# Fitting a minibinder to an Rrf2 family transcriptional regulator

The site on this Rrf2 family transcriptional regulator from Desulfomicrobiaceae mixes aromatic side chains with arginines, a lysine and glutamines. A binder must therefore cover nonpolar surface while leaving the charged and polar groups either paired or exposed to water.

Target sequence: MRISARTRYATRILLDLAEHAASAPSPVSDVAARTGITPQFIEQIMKTLRRCGLVASRRGVAGGYVLAADPASISLGTIVRCTEELQDLAPCVDESERCHRADGCRTRQAWQRVSQVLFAELDAISLQELLSGDVQQCAGATGPLDGGESA

Starting minibinder, 92 residues: GFEALLAQFDFDQVQNDAKYRMYFWEQLFPYFDQLLDNGISLEELKQVFAEMREYLKEEIKGWSEEEQDDFLFLFDAALEIEVEKWEELQRQ

Predicted starting complex, target first:
């Protein structure tokens, strides 16, 4: 399984809102300037994030986007569930005539178990931990990411 | 067509300069909107995007796998945006 570009961009946008929208909504132009993501793409990703209940829009002159939930309650697992279409490692194989035996069910069950472990780990990492830098990548490494994100 | 538009860009700068990459997209969206304004069918719109996608894959084939994936994700998202606009125009 590979984390998609949609998920990576969505995470960057959510981090930006968590960091900069605490006291006032962020208009798309501000999010674009801070993240380097083109406004049209931010709007498209915001549609997905609104549908999932992760952001809300505010109308008016001081309008823009805010997080719709506490950063401590938004996990990487929440973000992945919102942005990825294939959350299971293996779809149901029991839909074909060739898969009448327990072997097909056993294979699906194995992948379901792996998926559960994966999401348990993703759910353990919150947006708040990412903001504060509590999620360390390597022991003894200097500082958090030194602006090494890809655009 | 789109070949003349795309030939204007320096793909090394699209790869490496965030401001230039934003400028790249800012030039492409008006071109897509013009196709819609000229009454393109949905099938033709998707065909133009498919041909553009192949052109762009060739231009960026020397980029890292992550860079190619990110760029093509954005290109595919642009199609989604223009399809939604196309659908809105049909409802008018």
């Amino acid at each position: 399984m590979r984390i998609s570009a949609r998920t990576r961009y969505a995470t960057r946008i959510l981090l930006d809102l968590a960091e900069h929208a605490a006291s006032a909504p962020s208009p798309v132009s501000d999010v674009a300037a801070r993240t380097g993501i083109t406004p049209q793409f931010i709007e498209q990703i915001m549609k997905t994030l609104r549908r999932c209940g992760l952001v809300a829009s505010r109308r008016g002159v001081a309008g823009g986007y805010v997080l719709a939930a506490d950063p401590a309650s938004i996990s990487l697992g929440t973000i992945v569930r919102c942005t990825e279409e294939l959350q299971d490692l293996a779809p149901c194989v029991d839909e074909s005539e060739r898969c009448h035996r327990a072997d097909g069910c056993r294979t699906r069950q194995a992948w379901q178990r792996v998926s559960q472990v994966l999401f348990a780990e993703l759910d353990a990492i919150s947006l708040q931990e990412l903001l504060s830098g509590d999620v360390q990548q390597c022991a003894g490494a200097t500082g958090p990411l030194d602006g090494g994100e890809s655009a | 067509g789109f070949e003349a538009l795309l030939a204007q860009f320096d793909f090394d700068q699209v790869q490496n300069d965030a401001k230039y990459r934003m400028y790249f997209w800012e030039q492409l969206f008006p071109y897509f909107d013009q196709l819609l304004d000229n009454g393109i069918s949905l099938e033709e719109l998707k065909q133009v995007f498919a041909e553009m996608r192949e052109y762009l894959k060739e231009e960026i084939k020397g980029w890292s796998e992550e860079e190619q994936d990110d760029f093509l994700f954005l290109f595919d998202a642009a199609l989604e945006i223009e399809v939604e606009k196309w659908e809105e125009l049909q409802r008018q």

All structures and effects here come from a prediction model rather than measurement, and real binding may differ.

At the start, the binder's fifth helix lays F73, L74, A77 and I81 across the surface around target Y9 and F41, while its acidic residues pair with target R2, R6, R8 and K47. The third helix adds M22, W25 and F29. Every change is made in the binder, and each variant is built from and compared with the incumbent, the best design so far.

## M22F/F73L

M22 lies against target A32, and F73 against target A5, R6 and Y9. Changing both is expected to reduce affinity greatly, so the starting design remains the incumbent. The variant cannot be placed reliably on the target. Added bulk at 22 or the missing ring at 73 could be responsible.

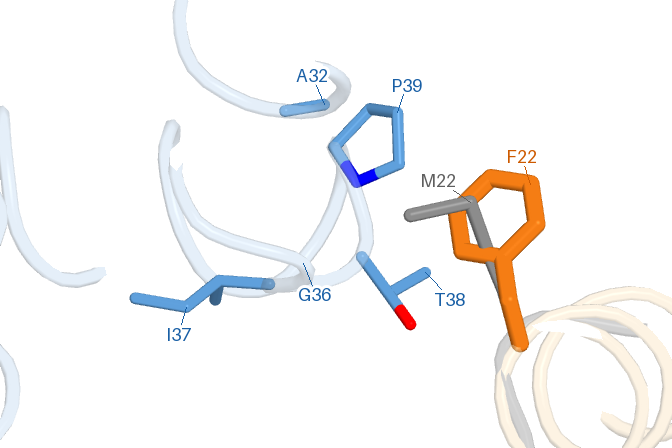
M22F, overlaid on the earlier design's pose, with the old side chain gray, the new one orange, and target A32 and G36 to P39 blue. Each close-up shows one of several predicted models, with close polar atoms joined by dashes; some don't hold up in repeat predictions, and the text doesn't count them.

## F2W/A78M

F2, in the first helix, has no lasting contact with the target, and A78 only grazes target F41. The predicted effect is positive, and both changes enter the incumbent. W2 stays off the interface, whereas M78 rests against F41, and binder E84 gains a hydrogen bond to target Q44. Better coverage of the ring by flexible methionine is a plausible cause, though neither change is tested alone.

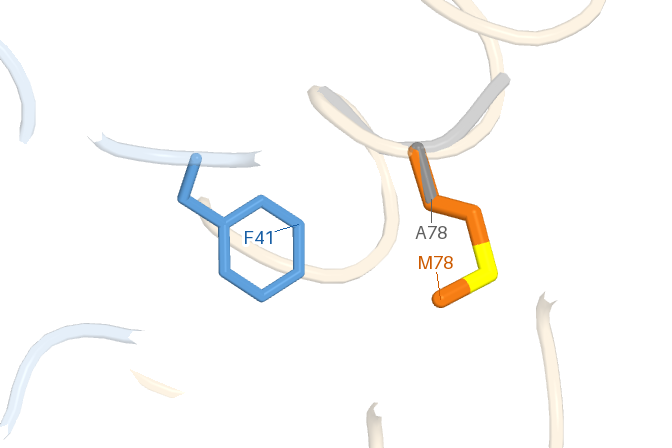
A78M beside target F41.

## E84L

E84 forms a hydrogen bond with target Q44 and a salt bridge with target K47. Leucine brings a large predicted loss and is not kept. It merely brushes K47 and can make neither polar interaction, which suggests that the carboxylate helps secure this end of the helix.

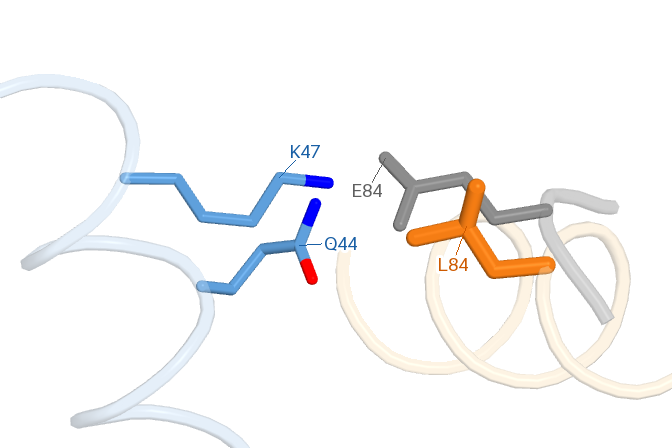
E84L with target Q44 and K47.

## E26Q/E84M

E26, in the third helix, lightly touches target T38 and P39, while E84 engages target Q44 and K47. The predicted effect is strongly negative, and the incumbent stands. No dependable binding geometry emerges. Losing the carboxylate at 84 would fit the previous result, although E26Q may contribute.

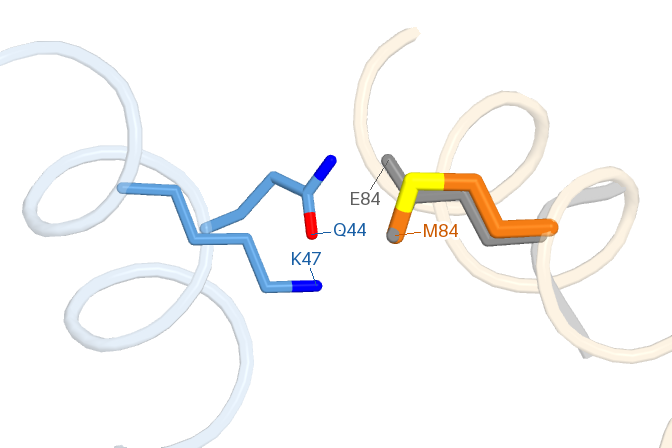
E84M, superimposed on the earlier design's pose, with target Q44 and K47.

## L74V

L74 touches both Y9 and F41 of the target. Shortening it to valine is expected to reduce affinity sharply, so leucine stays. The modelled complex becomes uncertain. Valine may be too short to span the rings, and its branching near the backbone is also less favorable in a helix.

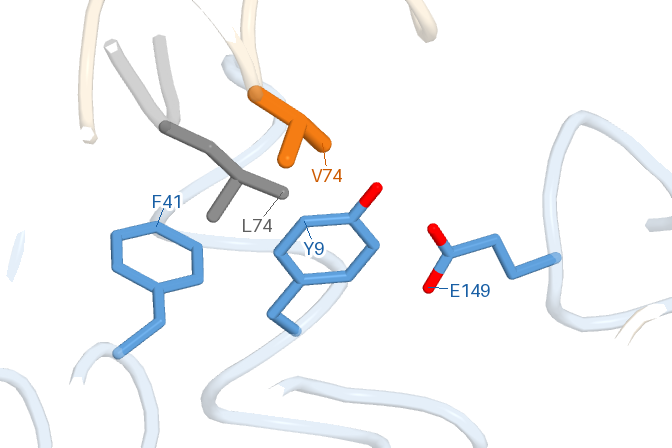
L74V with target Y9, F41 and E149.

## D70Y

D70 forms a salt bridge with target R8 and lies against target Y9. A large predicted loss follows the change to tyrosine, which is discarded. The binder's placement is too doubtful to read new contacts, but a bulky neutral ring presumably forfeits the charge pairing and may crowd its neighbors.

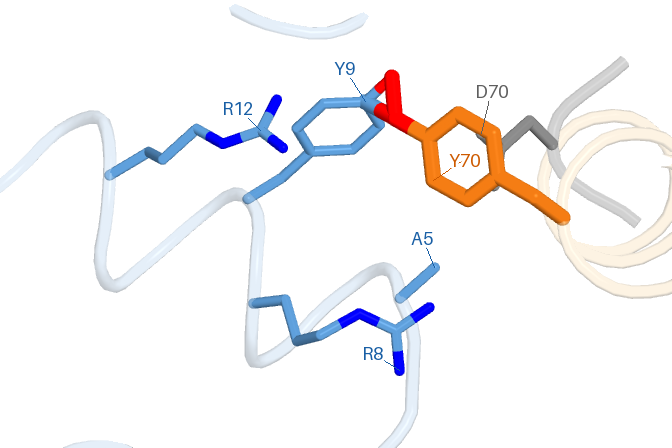
D70Y among target A5, R8, Y9 and R12.

## F73G/E80D

F73 covers target A5, R6 and Y9, and E80 pairs with the same R6. Together the changes have a strongly negative predicted effect, and neither is retained. G73 scarcely reaches A5, D80 has no stable partner, and binder D69 loses its salt bridge to target R8. Removing the ring probably leaves a gap, and glycine may loosen the helix, but the shorter acid could share the blame.

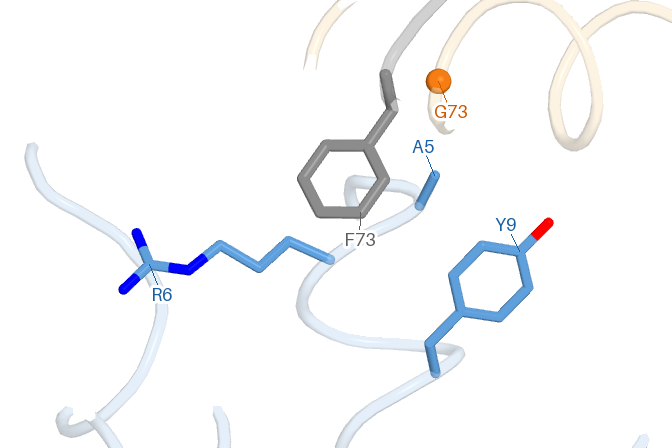
F73G with target A5, R6 and Y9.

## F71I

F71 belongs to the fifth helix but makes no persistent target contact. Isoleucine here is expected to enhance affinity, and this variant becomes the incumbent. I71 is likewise off the interface, so the contacts do not explain the gain. An adjustment within the binder is one possibility.

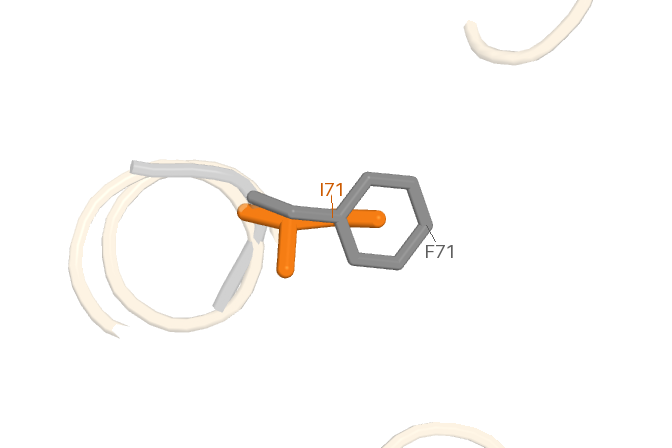
F71I, with no target residue near enough to be drawn.

## A77L

A77 presents its methyl group to target F41. Leucine gives a large predicted gain and is carried forward. L77 keeps the F41 contact and also reaches target Q44 and I45, while binder E80 now nestles against Q44. The larger side chain probably fills nonpolar space that alanine leaves open.

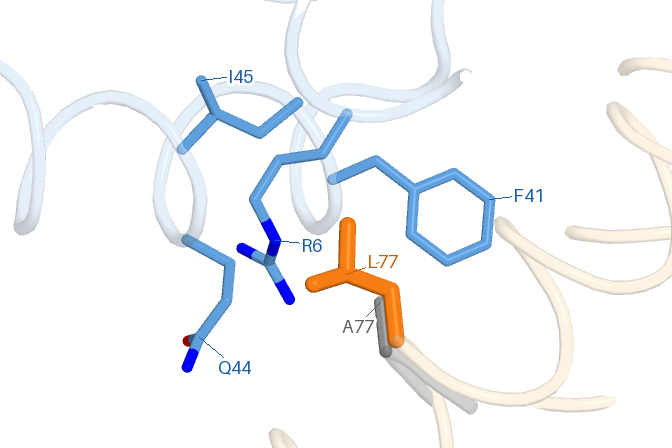
A77L with target R6, F41, Q44 and I45.

## L74I/E84S

L74 spans target Y9 and F41, and E84 bonds to target Q44 and K47. For this pair the predicted effect is negative, leaving the incumbent in place. I74 still meets both rings, but S84 holds no target residue. At target R8, binder E66 gains a contact and binder D69 loses its salt bridge. The missing acid at 84 is again a likely cause, though isoleucine may carry its own cost.

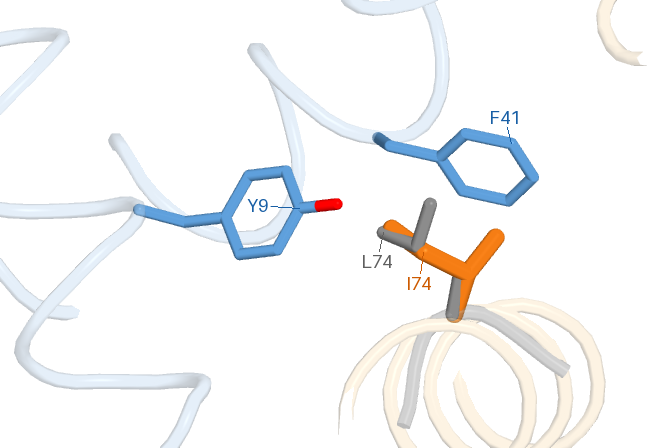
L74I with target Y9 and F41.

## F73Y

F73 sits against target A5, R6 and Y9, and tyrosine adds a hydroxyl to its ring. Predicted affinity is about the same, and the incumbent keeps phenylalanine. Y73 touches the same residues, binder E66 meets target R8, and binder E80 loses its salt bridge to R6. The ring seems to supply the useful packing with or without the hydroxyl.

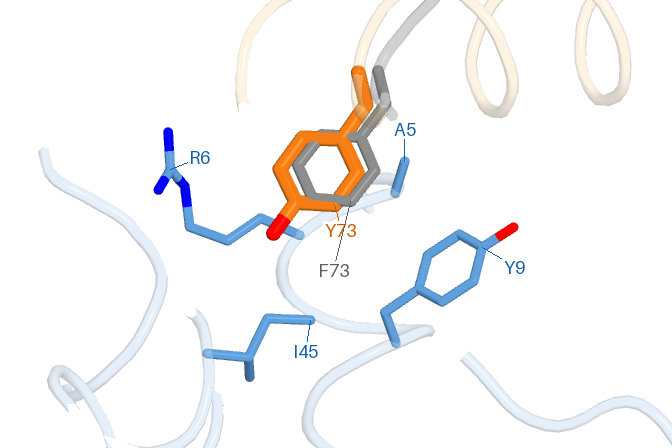
F73Y with target A5, R6, Y9 and I45.

## D69W/F73A

D69 pairs with target R8, near the contacts of F73 with target A5, R6 and Y9. This variant is expected to reduce affinity substantially and is dropped. W69 spreads over target R2, I3, S4, A5 and R8, but A73 hardly touches A5. Packing also lapses between binder D70 and Y9, and between binder L77 and E80 and target Q44. The tryptophan's broad contact apparently cannot offset the combined loss of the ring at 73 and the charge at 69.

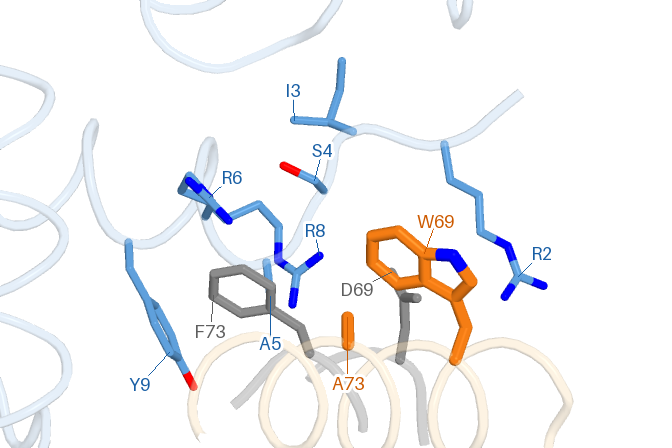
D69W/F73A with target R2 to R6, R8 and Y9.

## F73Y/E80L

F73 contacts target A5, R6 and Y9, while E80 pairs with R6 and both touches and hydrogen-bonds to target Q44. The predicted effect is roughly neutral, so the incumbent is unchanged. Y73 preserves the ring contacts, L80 leans on Q44, and binder E66 meets target R8. Since F73Y alone is also neutral, the polar bonds of E80 appear dispensable in this setting.

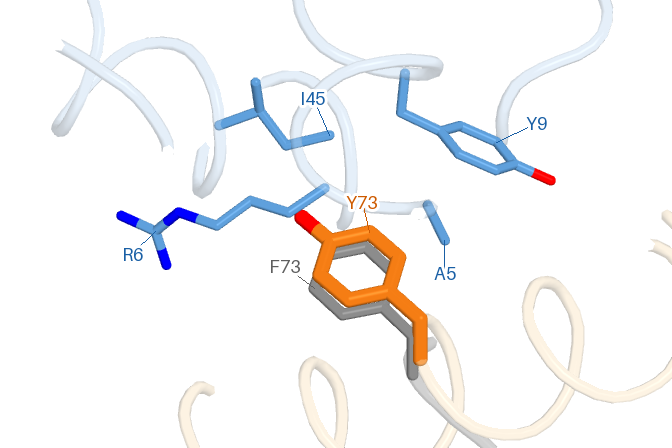
F73Y in the F73Y/E80L variant, with target A5, R6, Y9 and I45.

## M22K

In the incumbent, M22 rests on G36 in a target loop. Lysine makes little difference to predicted affinity and is not adopted. K22 only skims target T38, and binder E65 loses its salt bridge to target R2, suggesting that these peripheral contacts contribute little.

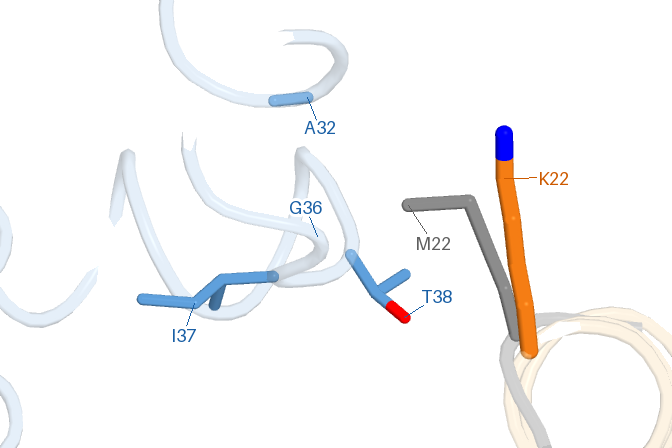
M22K near target A32, G36, I37 and T38.

## E65D

E65 pairs with R2 near the target's amino terminus. With aspartate, no clear gain or loss is predicted, and glutamate remains. The shorter D65 has no consistent partner. An exposed salt bridge to a loop probably offers little advantage over hydration.

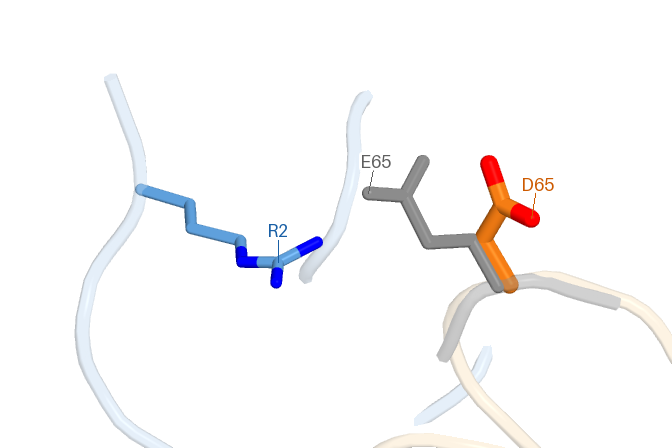
E65D beside target R2.

## The resulting design

The best design carries F2W/F71I/A77L/A78M. Its interface is modelled with confidence, and it shows a large predicted gain over the start.

Final sequence: GWEALLAQFDFDQVQNDAKYRMYFWEQLFPYFDQLLDNGISLEELKQVFAEMREYLKEEIKGWSEEEQDDILFLFDLMLEIEVEKWEELQRQ

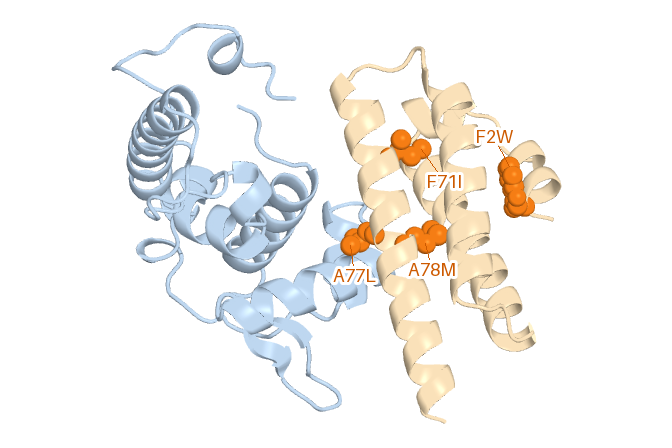
The final complex, with the target pale blue, the binder pale orange and side chains that differ from the start as orange spheres.

## What this target wants from a binder

The predictions favor a helix that covers target Y9 and F41 with ample nonpolar side chains: phenylalanine or tyrosine at binder position 73, leucine at 74, and leucine at 77 reaching toward target Q44 and I45. Binder W25, F29, M78 and I81 complete the cover of F41, although their individual contributions are untested. Isoleucine at 71 is favored without a direct contact.

Around this core, the predictions favor binder D70 facing target R8 and binder E84 facing target Q44 and K47. Other salt bridges seem to matter less, since E65D is tolerated, as is E80L alongside F73Y. They argue against shortening 74 to valine, putting tyrosine at 70 or removing the acid at 84. Giving up the ring at 73 also looks costly, though it is only tried together with other changes.